# Fitting an antibody to 8-oxo-dGTP diphosphatase

The surface that this antibody Fv covers on bacterial 8-oxo-dGTP diphosphatase is largely acidic. Aspartates and glutamates line a helix and nearby loops, with an arginine among them and a small hydrophobic patch on neighbouring strands.

Target sequence: MAERFLQPDGHLHGVVVACQRADGRWLMIRRSSSVPAPLKVCFPGGALDEGEDQETTLVREMQEELGAIVEPIQCVWNHRWPDRALTLWGWLAELKSTTLTPSPDEVHEILWLSETEALSHPDVLPNTDKFLAALRQAMG

Starting design: VH: EVQLVESGGGLVQPGGSLRLSCAASGFTFSNHRMSWVRQAPGKGLEWVSLIYFNGKTYYADSVKGRFIISRDNSKNTLYLQMNSLRAEDTAVYYCARVKSLMKMGVWGQGTTVTVSS VL: DIQLTQSPSFLSASVGDRVTITCRASQGNIYLLAWYQQKPGKAPKLLIYGADYLHSGVPSRFSGSGSGTEFKLTISSLQPEDFATYYCQQGVSGGGATFGQGTRLEIK

Predicted structure:
């Protein structure tokens, strides 16, 4: 019972969270210099803790990283890295906050990027294009 | 600078109560999960309790029903109410800020609780 | 309960030595482990998180590695200030954490 703390597939799971502003720009971040993939640009998110579901995780990570209050809408994407035993889940969410308080430990800066700006950004993480495509499809 | 400072430790008899506090500064306390971790004399680290920013709580089996973790976000303060204390609760109690995967990058200096007749 | 078992429990080594401390899960896989250093009378200090990522301000002689049920902390060239007890840690079901029992490292 207590000795089974990993996800059933042996993977660590994480979420990435997409919130869209009224002008169509996405809430993105530049990662801090003190975290993995330092100074890269990505959607905010993080790993599921043992026993957490994805919705709980996304709400928690948005609060921790950005002080953002969000409501989960829909999971629209996933991507597996078999060689790292990692799976990411991409979520559309509604931003309820009007003010953000980024945590400097994890976030260097907040960026509001259009899809075109995100795809052409020199520091954007791999697979951002696939998540953005899934978001377009879901919003339809 | 990010700091956590515990207080409220002391000597207490078995069956007694004590309330620990942890004052936070240098970060937005209300955005973070917080934890208590203890260490009995000469022993290893033992996780005690966790509280989410929204008040959801978790406890080690050894303290369930006796300890109550709480927080006051307006005062940037974490609390541990310890009731029905036992000799085995004797330890240094640390508070820690918690990130994903229970990573604890910020710790207080600890406050000592001694439960003795 | 998930238990993390460290080996060795005690290690004596000389300045300049390469040392390795192992953390093993009793059952299941370890995922994205953390390592802490604790000196007598002090709070634990985070060294490594996510199995192999060095925490800010930690000297580069520290490194983490591992997969599956076994993870290692390596100090490539032991310094006098590395005299301490080392703990591995990860999260467990129910929102908590578990720590290994510790490895005491003494300098000869």
């Amino acid at each position: 019972m207590a000795e089974r703390f990993l996800q059933p597939d042996g993977h660590l799971h994480g979420v990435v969270v997409a919130c869209q502003r009224a002008d169509g720009r996405w809430l993105m971040i530049r990662r801090s210099s003190s975290v993995p993939a330092p100074l890269k640009v990505c959607f905010p998110g993080g790993a599921l803790d043992e026993g957490e579901d994805q919705e709980t995780t996304l709400v928690r990570e948005m609060q921790e990283e950005l002080g953002a209050i969000v409501e989960p809408i829909q999971c629209v994407w996933n991507h597996r890295w078999p060689d790292r035993a990692l799976t990411l889940w991409g979520w559309l969410a509604e931003l309820k906050s009007t003010t953000l308080t980024p945590s400097p430990d994890e976030v260097h800066e907040i960026l509001w990027l259009s899809e075109t700006e995100a795809l052409s950004h020199p520091d954007v993480l791999p697979n951002t294009d696939k998540f953005l495509a899934a978001l377009r499809q879901a919003m339809g | 600078e990010v700091q956590l400072v515990e207080s409220g430790g002391g000597l207490v008899q078995p069956g007694g109560s004590l309330r620990l506090s942890c004052a936070a500064s240098g970060f937005t306390f209300s955005n973070h999960r917080m934890s208590w971790v203890r260490q009995a004399p000469g022993k290893g680290l033992e996780w005690v309790s966790l509280i989410y920013f929204n008040g959801k709580t978790y406890y080690a089996d050894s303290v369930k029903g006796r300890f109550i973790i709480s927080r006051d976000n307006s005062k940037n303060t974490l609390y541990l109410q310890m009731n029905s204390l036992r000799a085995e609760d004797t330890a240094v109690y640390y508070c820690a800020r918690v990130k994903s995967l229970m990573k604890m990058g910020v710790w207080g200096q600890g406050t000592t609780v001694t439960v003795s007749s | 309960d998930i238990q993390l078992t460290q080996s060795p429990s005690f290690l004596s080594a000389s300045v300049g030595d390469r040392v390795t401390i192992t953390c093993r899960a009793s059952q299941g896989n370890i995922y994205l482990l953390a390592w802490y250093q604790q000196k007598p009378g002090k709070a634990p200090k985070l060294l490594i998180y996510g199995a192999d990522y060095l925490h800010s301000g930690v000297p580069s002689r520290f490194s983490g590695s591992g997969s599956g049920t076994e993870f290692k902390l390596t100090i490539s060239s032991l310094q006098p200030e590395d005299f301490a007890t080392y703990y591995c840690q990860q999260g467990v079901s129910g929102g908590g954490a578990t720590f290994g029992q510790g490895t005491r490292l003494e300098i000869k």

All structures and binding outcomes here come from computation, not experiment. Numbering is sequential along each chain, and binder residues are marked VH or VL.

At the start, VH R33 forms salt bridges with target D49 and E64, while VH R97 and K99 engage the loop carrying target D105 and E106. Each round is built on, and compared with, the best design so far.

## The CDR3 loops and the hydrophobic patch

Q: Round 1 makes VL V92→Y in CDR-L3, where the valine only grazes target E50. What happens?

A: Predicted binding is much weaker, and valine stays. The complex cannot be modelled reliably, but a plausible inference is that the ring is too bulky here.

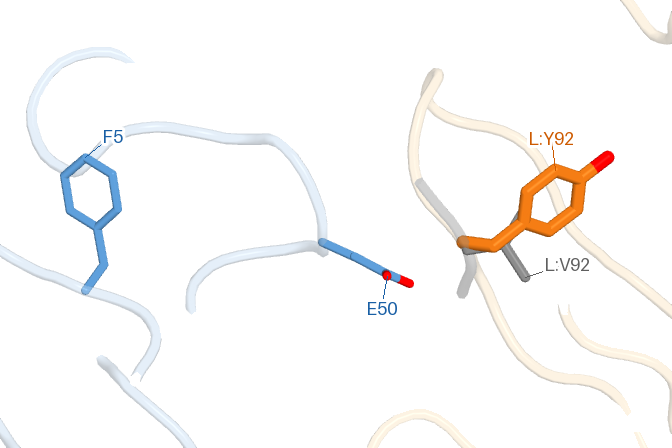
VL V92→Y near target F5 and E50, with the old side chain gray, the new one orange and target residues blue. Each close-up shows one of several predicted models, with close polar atoms joined by dashes; the discussion ignores those that don't recur across predictions.

Q: Round 2 tries VH S100→L + VH L101→V in CDR-H3. The serine hydrogen-bonds to target E61. The leucine rests against target L12 and A47, and its backbone bonds to target D49. How does the pair fare?

A: It underperforms badly in silico, with no dependable pose, and is dropped. Losing the hydroxyl or shortening the leucine could be responsible.

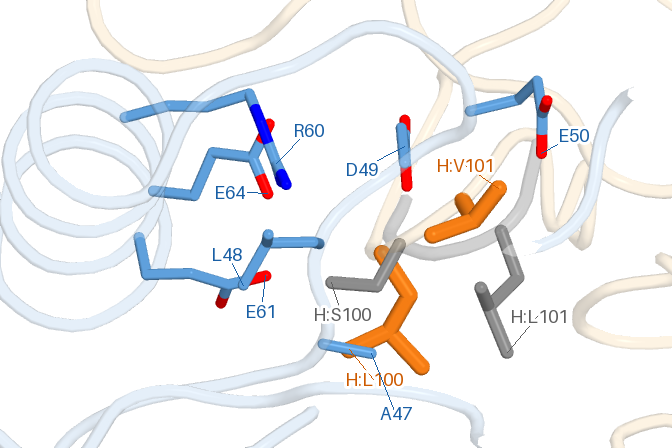
VH S100→L + VH L101→V laid onto the earlier pose, near target A47, D49 and E61.

Q: Round 3 makes VL L32→S in CDR-L1, replacing a leucine that leans on target L12. Help or harm?

A: It is expected to help and is carried forward. The serine has no steady contact, but VL Y31 now meets target Q7. Packing is lost between VH K99 and target E106, and between VL Y49 and target P36. Perhaps removing the branched side chain lets the loop settle differently.

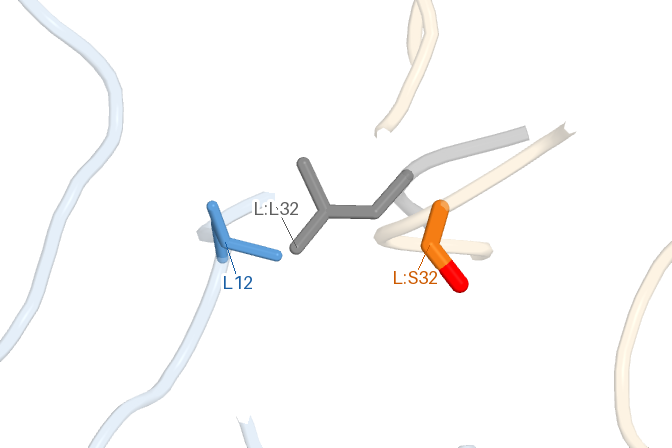
VL L32→S beside target L12, with the old binder laid onto the new pose.

## The heavy-chain loops and the target helix

Q: Round 4 combines VH N31→H + VH F53→Y. The CDR-H1 asparagine hydrogen-bonds to target Q63 and T101, and the CDR-H2 phenylalanine lies against target R60 and Q63. What follows?

A: Predicted binding is weaker, so neither is kept. Histidine touches target Q63, G67 and T101 without the hydrogen bonds. Tyrosine preserves the ring's packing and bonds to the backbone of target R60. The lost bonds may outweigh that gain, though neither mutation is tested alone.

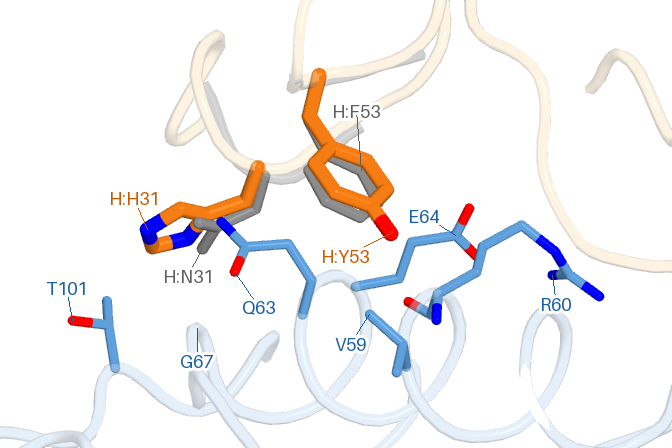
VH N31→H + VH F53→Y with target R60, Q63, G67 and T101.

Q: Round 5 makes VH M104→K, at a CDR-H3 position with no lasting target contact. Does it matter?

A: It is expected to hurt greatly and is discarded. No trustworthy pose emerges, and contacts offer no explanation. Methionine may support the loop in a way a charged residue cannot.

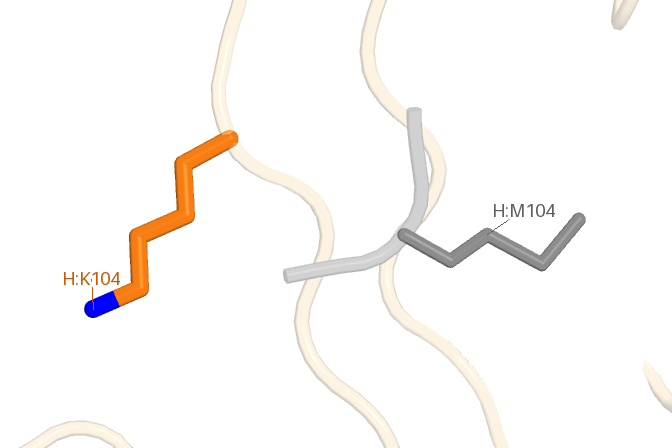
VH M104→K laid onto the earlier pose, with no target residue close enough to draw.

Q: Round 6 pairs VH F53→A + VL V92→S. The ring lies on target R60 and Q63, while the valine brushes target E50. What do smaller residues do?

A: The pair outperforms the best design so far in silico, and both are kept. Alanine just reaches target Q63, and serine still only brushes target E50. The ring appears dispensable, but the contacts do not explain the gain or show which mutation provides it.

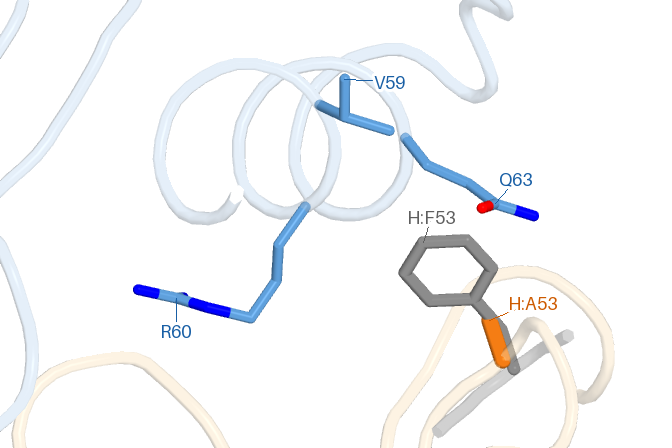
VH F53→A beside target V59, R60 and Q63.

Q: Round 7 tries VH H32→R in CDR-H1, where histidine lightly touches target E64 and S103. How does arginine do?

A: Predicted binding is far weaker, and histidine stays. The antibody cannot be placed with confidence. Despite the acids nearby, arginine may be too large for this position.

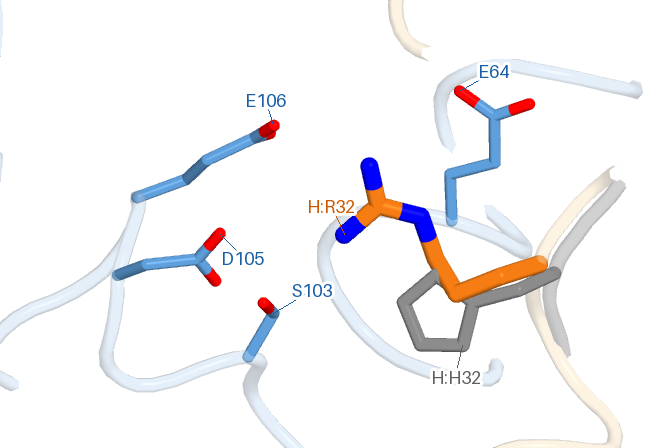
VH H32→R near target E64, S103, D105 and E106.

## Around target A47 to E50

Q: Round 8 makes VL Y31→W in CDR-L1. The tyrosine currently packs against target F5 and L12 and hydrogen-bonds to the backbone of target L48. What does a larger ring change?

A: Predicted binding is about the same, so tyrosine remains. Tryptophan spreads across target Q7, L12, L48, D49 and E50, and the broader packing may simply offset the lost hydrogen bond.

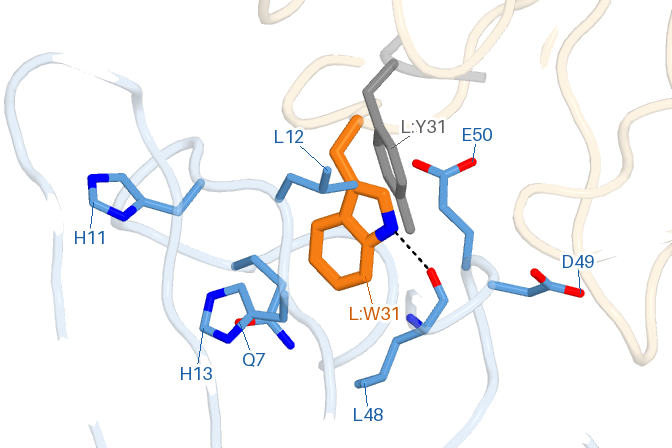
VL Y31→W among target Q7, L12, L48, D49 and E50.

Q: Round 9 makes VH V98→Q in CDR-H3, where valine has only glancing contact with target E64. What is the effect?

A: The variant underperforms severely in silico, yields no reliable pose and is set aside. The old contact is too faint to explain this. A neutral amide may disturb the loop without gaining a strong partner.

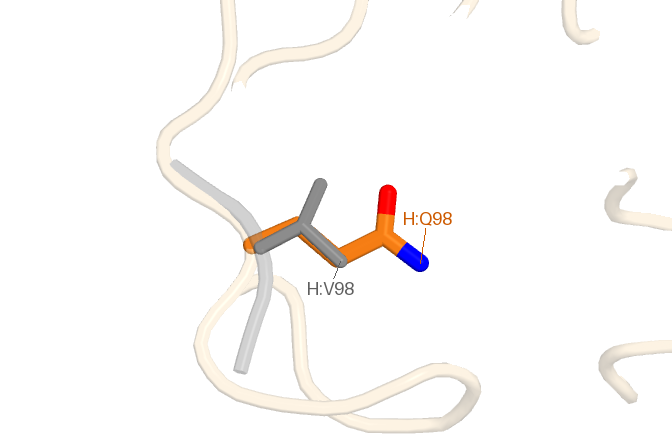
VH V98→Q laid onto the earlier pose, with no target residue close enough to draw.

Q: Round 10 tries VH S100→V. The serine now hydrogen-bonds to target R60 and E61. How does valine compare?

A: It is expected to hurt greatly, so serine stays. The pose becomes uncertain. Valine lacks the hydroxyl and adds bulk, as leucine does in round 2, suggesting that this spot against the charged helix needs a small polar residue.

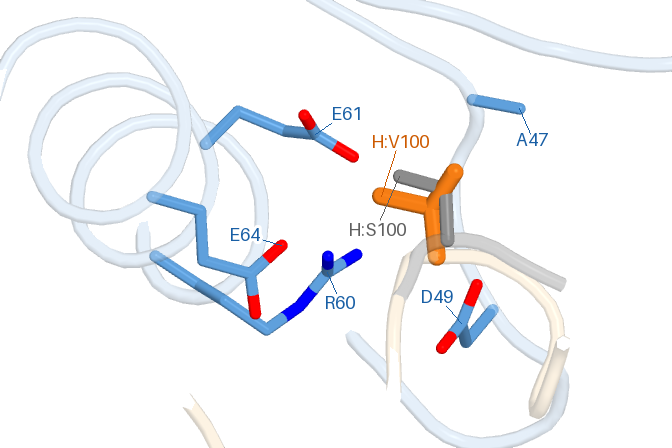
VH S100→V laid onto the earlier pose, near target A47, R60 and E61.

Q: Round 11 combines VH L101→I + VL Y49→I. The leucine packs against target A47 and bonds through its backbone to target D49. The framework tyrosine skims target S34, V35 and P36. What results?

A: Predicted binding is much weaker, and both are dropped. VH I101 keeps the backbone bond but loses the packing, VL I49 has no steady contact, and VL Y31 gains target A85. As in round 2, branching next to the backbone may fit VH 101 poorly, but another mutation clouds each comparison.

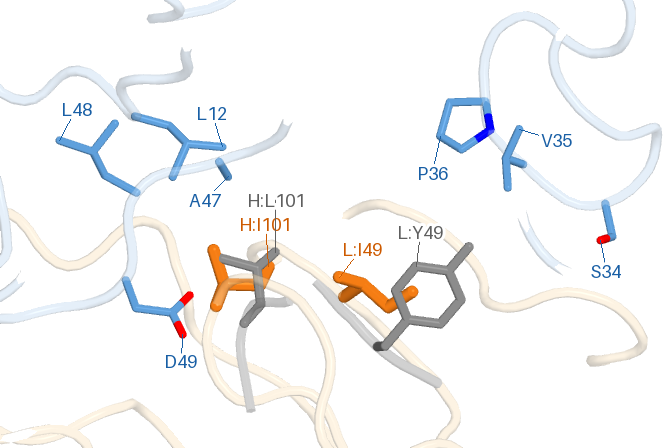
VH L101→I + VL Y49→I with target S34, P36, A47 and D49.

## The light-chain loops and the acidic patch

Q: Round 12 makes VL L33→S, at a CDR-L1 position with no lasting target contact. Does it matter?

A: Predicted binding is stronger, and the mutation is kept. Serine also stays clear of the target, but VH L101 gains packing with target F5 and VL N29 bonds to the backbone of target G10. VH K99 loses its hydrogen bond to target S103. The benefit is probably indirect, through loop shape.

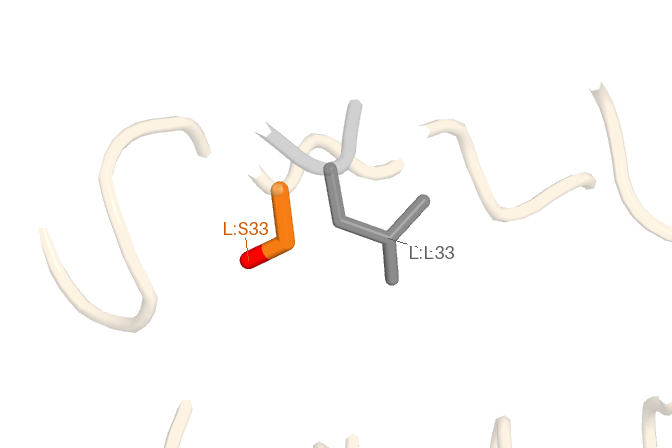
VL L33→S, with no target residue close enough to draw.

Q: Round 13 pairs VH V98→K + VL S32→K. The valine grazes target E64, and the serine now rests on target F5. How do the lysines fare?

A: The pair outperforms in silico and is carried forward. VH K98 forms a salt bridge with target D49, and VL K32 with target E50. VH H32 gains packing with target E64, VL N29 moves its bond to the backbone of target H11, and VH L101 leaves target F5. Charge pairing likely helps, offering what glutamine at VH 98 cannot, though neither lysine can be credited alone.

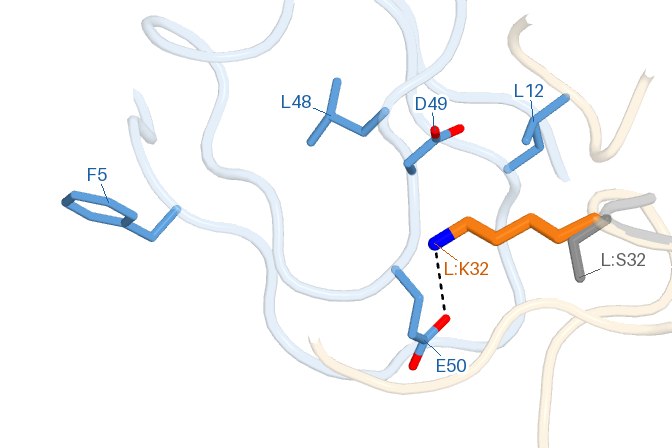
VL S32→K near target F5, L12, D49 and E50.

Q: Round 14 makes VL S92→G, where serine just brushes target E50. What does removing the side chain do?

A: It is expected to hurt substantially, so serine stays. The faint contact is unchanged and does not explain the loss. Glycine may make CDR-L3 too flexible, whereas tyrosine may crowd it.

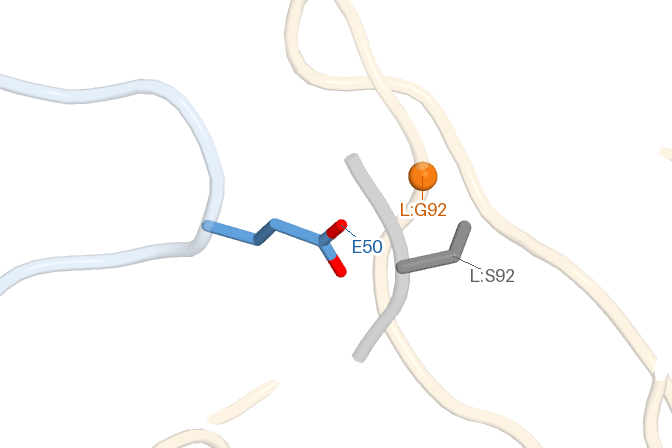
VL S92→G beside target E50.

Q: Round 15 tries VH H32→Y, replacing the histidine that now sits against target E64. How does a different ring do?

A: It underperforms by a wide margin in silico and is not kept. Tyrosine scarcely reaches target E64 and S103, and the pose shifts. VH K99 regains its bond to target S103, but VH N31 loses its bond to target Q63 and VH K98 its salt bridge with target D49. As with arginine, extra size is the likely problem.

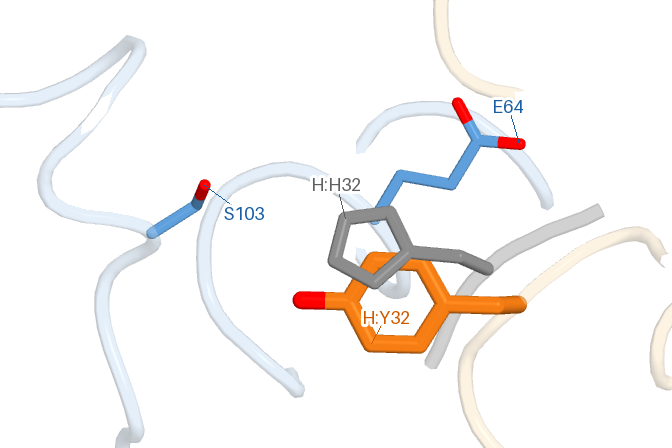
VH H32→Y near target E64 and S103.

## The whole interface

The best design overall comes from round 13, and its predicted binding is far stronger than the start's, with a confidently modelled interface. It carries VH F53→A + VH V98→K + VL L32→K + VL L33→S + VL V92→S.

Final design: VH: EVQLVESGGGLVQPGGSLRLSCAASGFTFSNHRMSWVRQAPGKGLEWVSLIYANGKTYYADSVKGRFIISRDNSKNTLYLQMNSLRAEDTAVYYCARKKSLMKMGVWGQGTTVTVSS VL: DIQLTQSPSFLSASVGDRVTITCRASQGNIYKSAWYQQKPGKAPKLLIYGADYLHSGVPSRFSGSGSGTEFKLTISSLQPEDFATYYCQQGSSGGGATFGQGTRLEIK

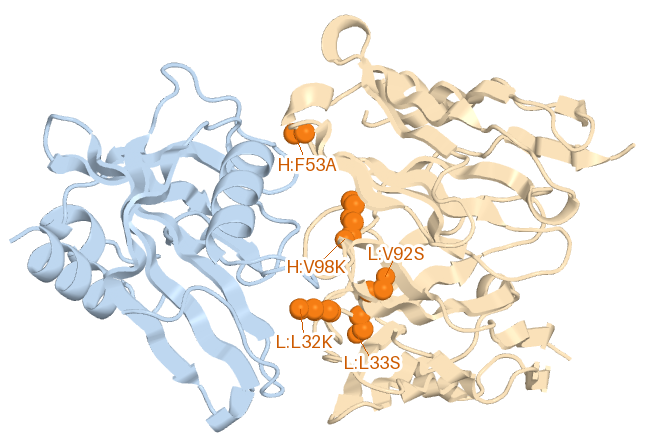
The final complex, with the target pale blue, the binder pale orange and side chains that differ from the start as orange spheres.

## What this target wants from a binder

The predictions favor positive charges placed to reach the target's acids: VH R33 at target D49 and E64, VH K98 at target D49, VH R97 and K99 at target D105 and E106, and VL K32 at target E50.

Along the helix, they favor compact polar residues at VH N31, H32 and S100, with VH Y52 bonding to target E52 nearby. Hydrophobic contact comes from VH L101 on target L12 and A47, VL Y53 on target P36, and an aromatic ring at VL 31. Small residues suit VH 53, VL 33 and VL 92.

The predictions disfavor larger residues at VH 32, hydrophobic ones at VH 100, glutamine at VH 98, lysine at VH 104, and tyrosine or glycine at VL 92. More tentatively, they also argue against valine or isoleucine at VH 101.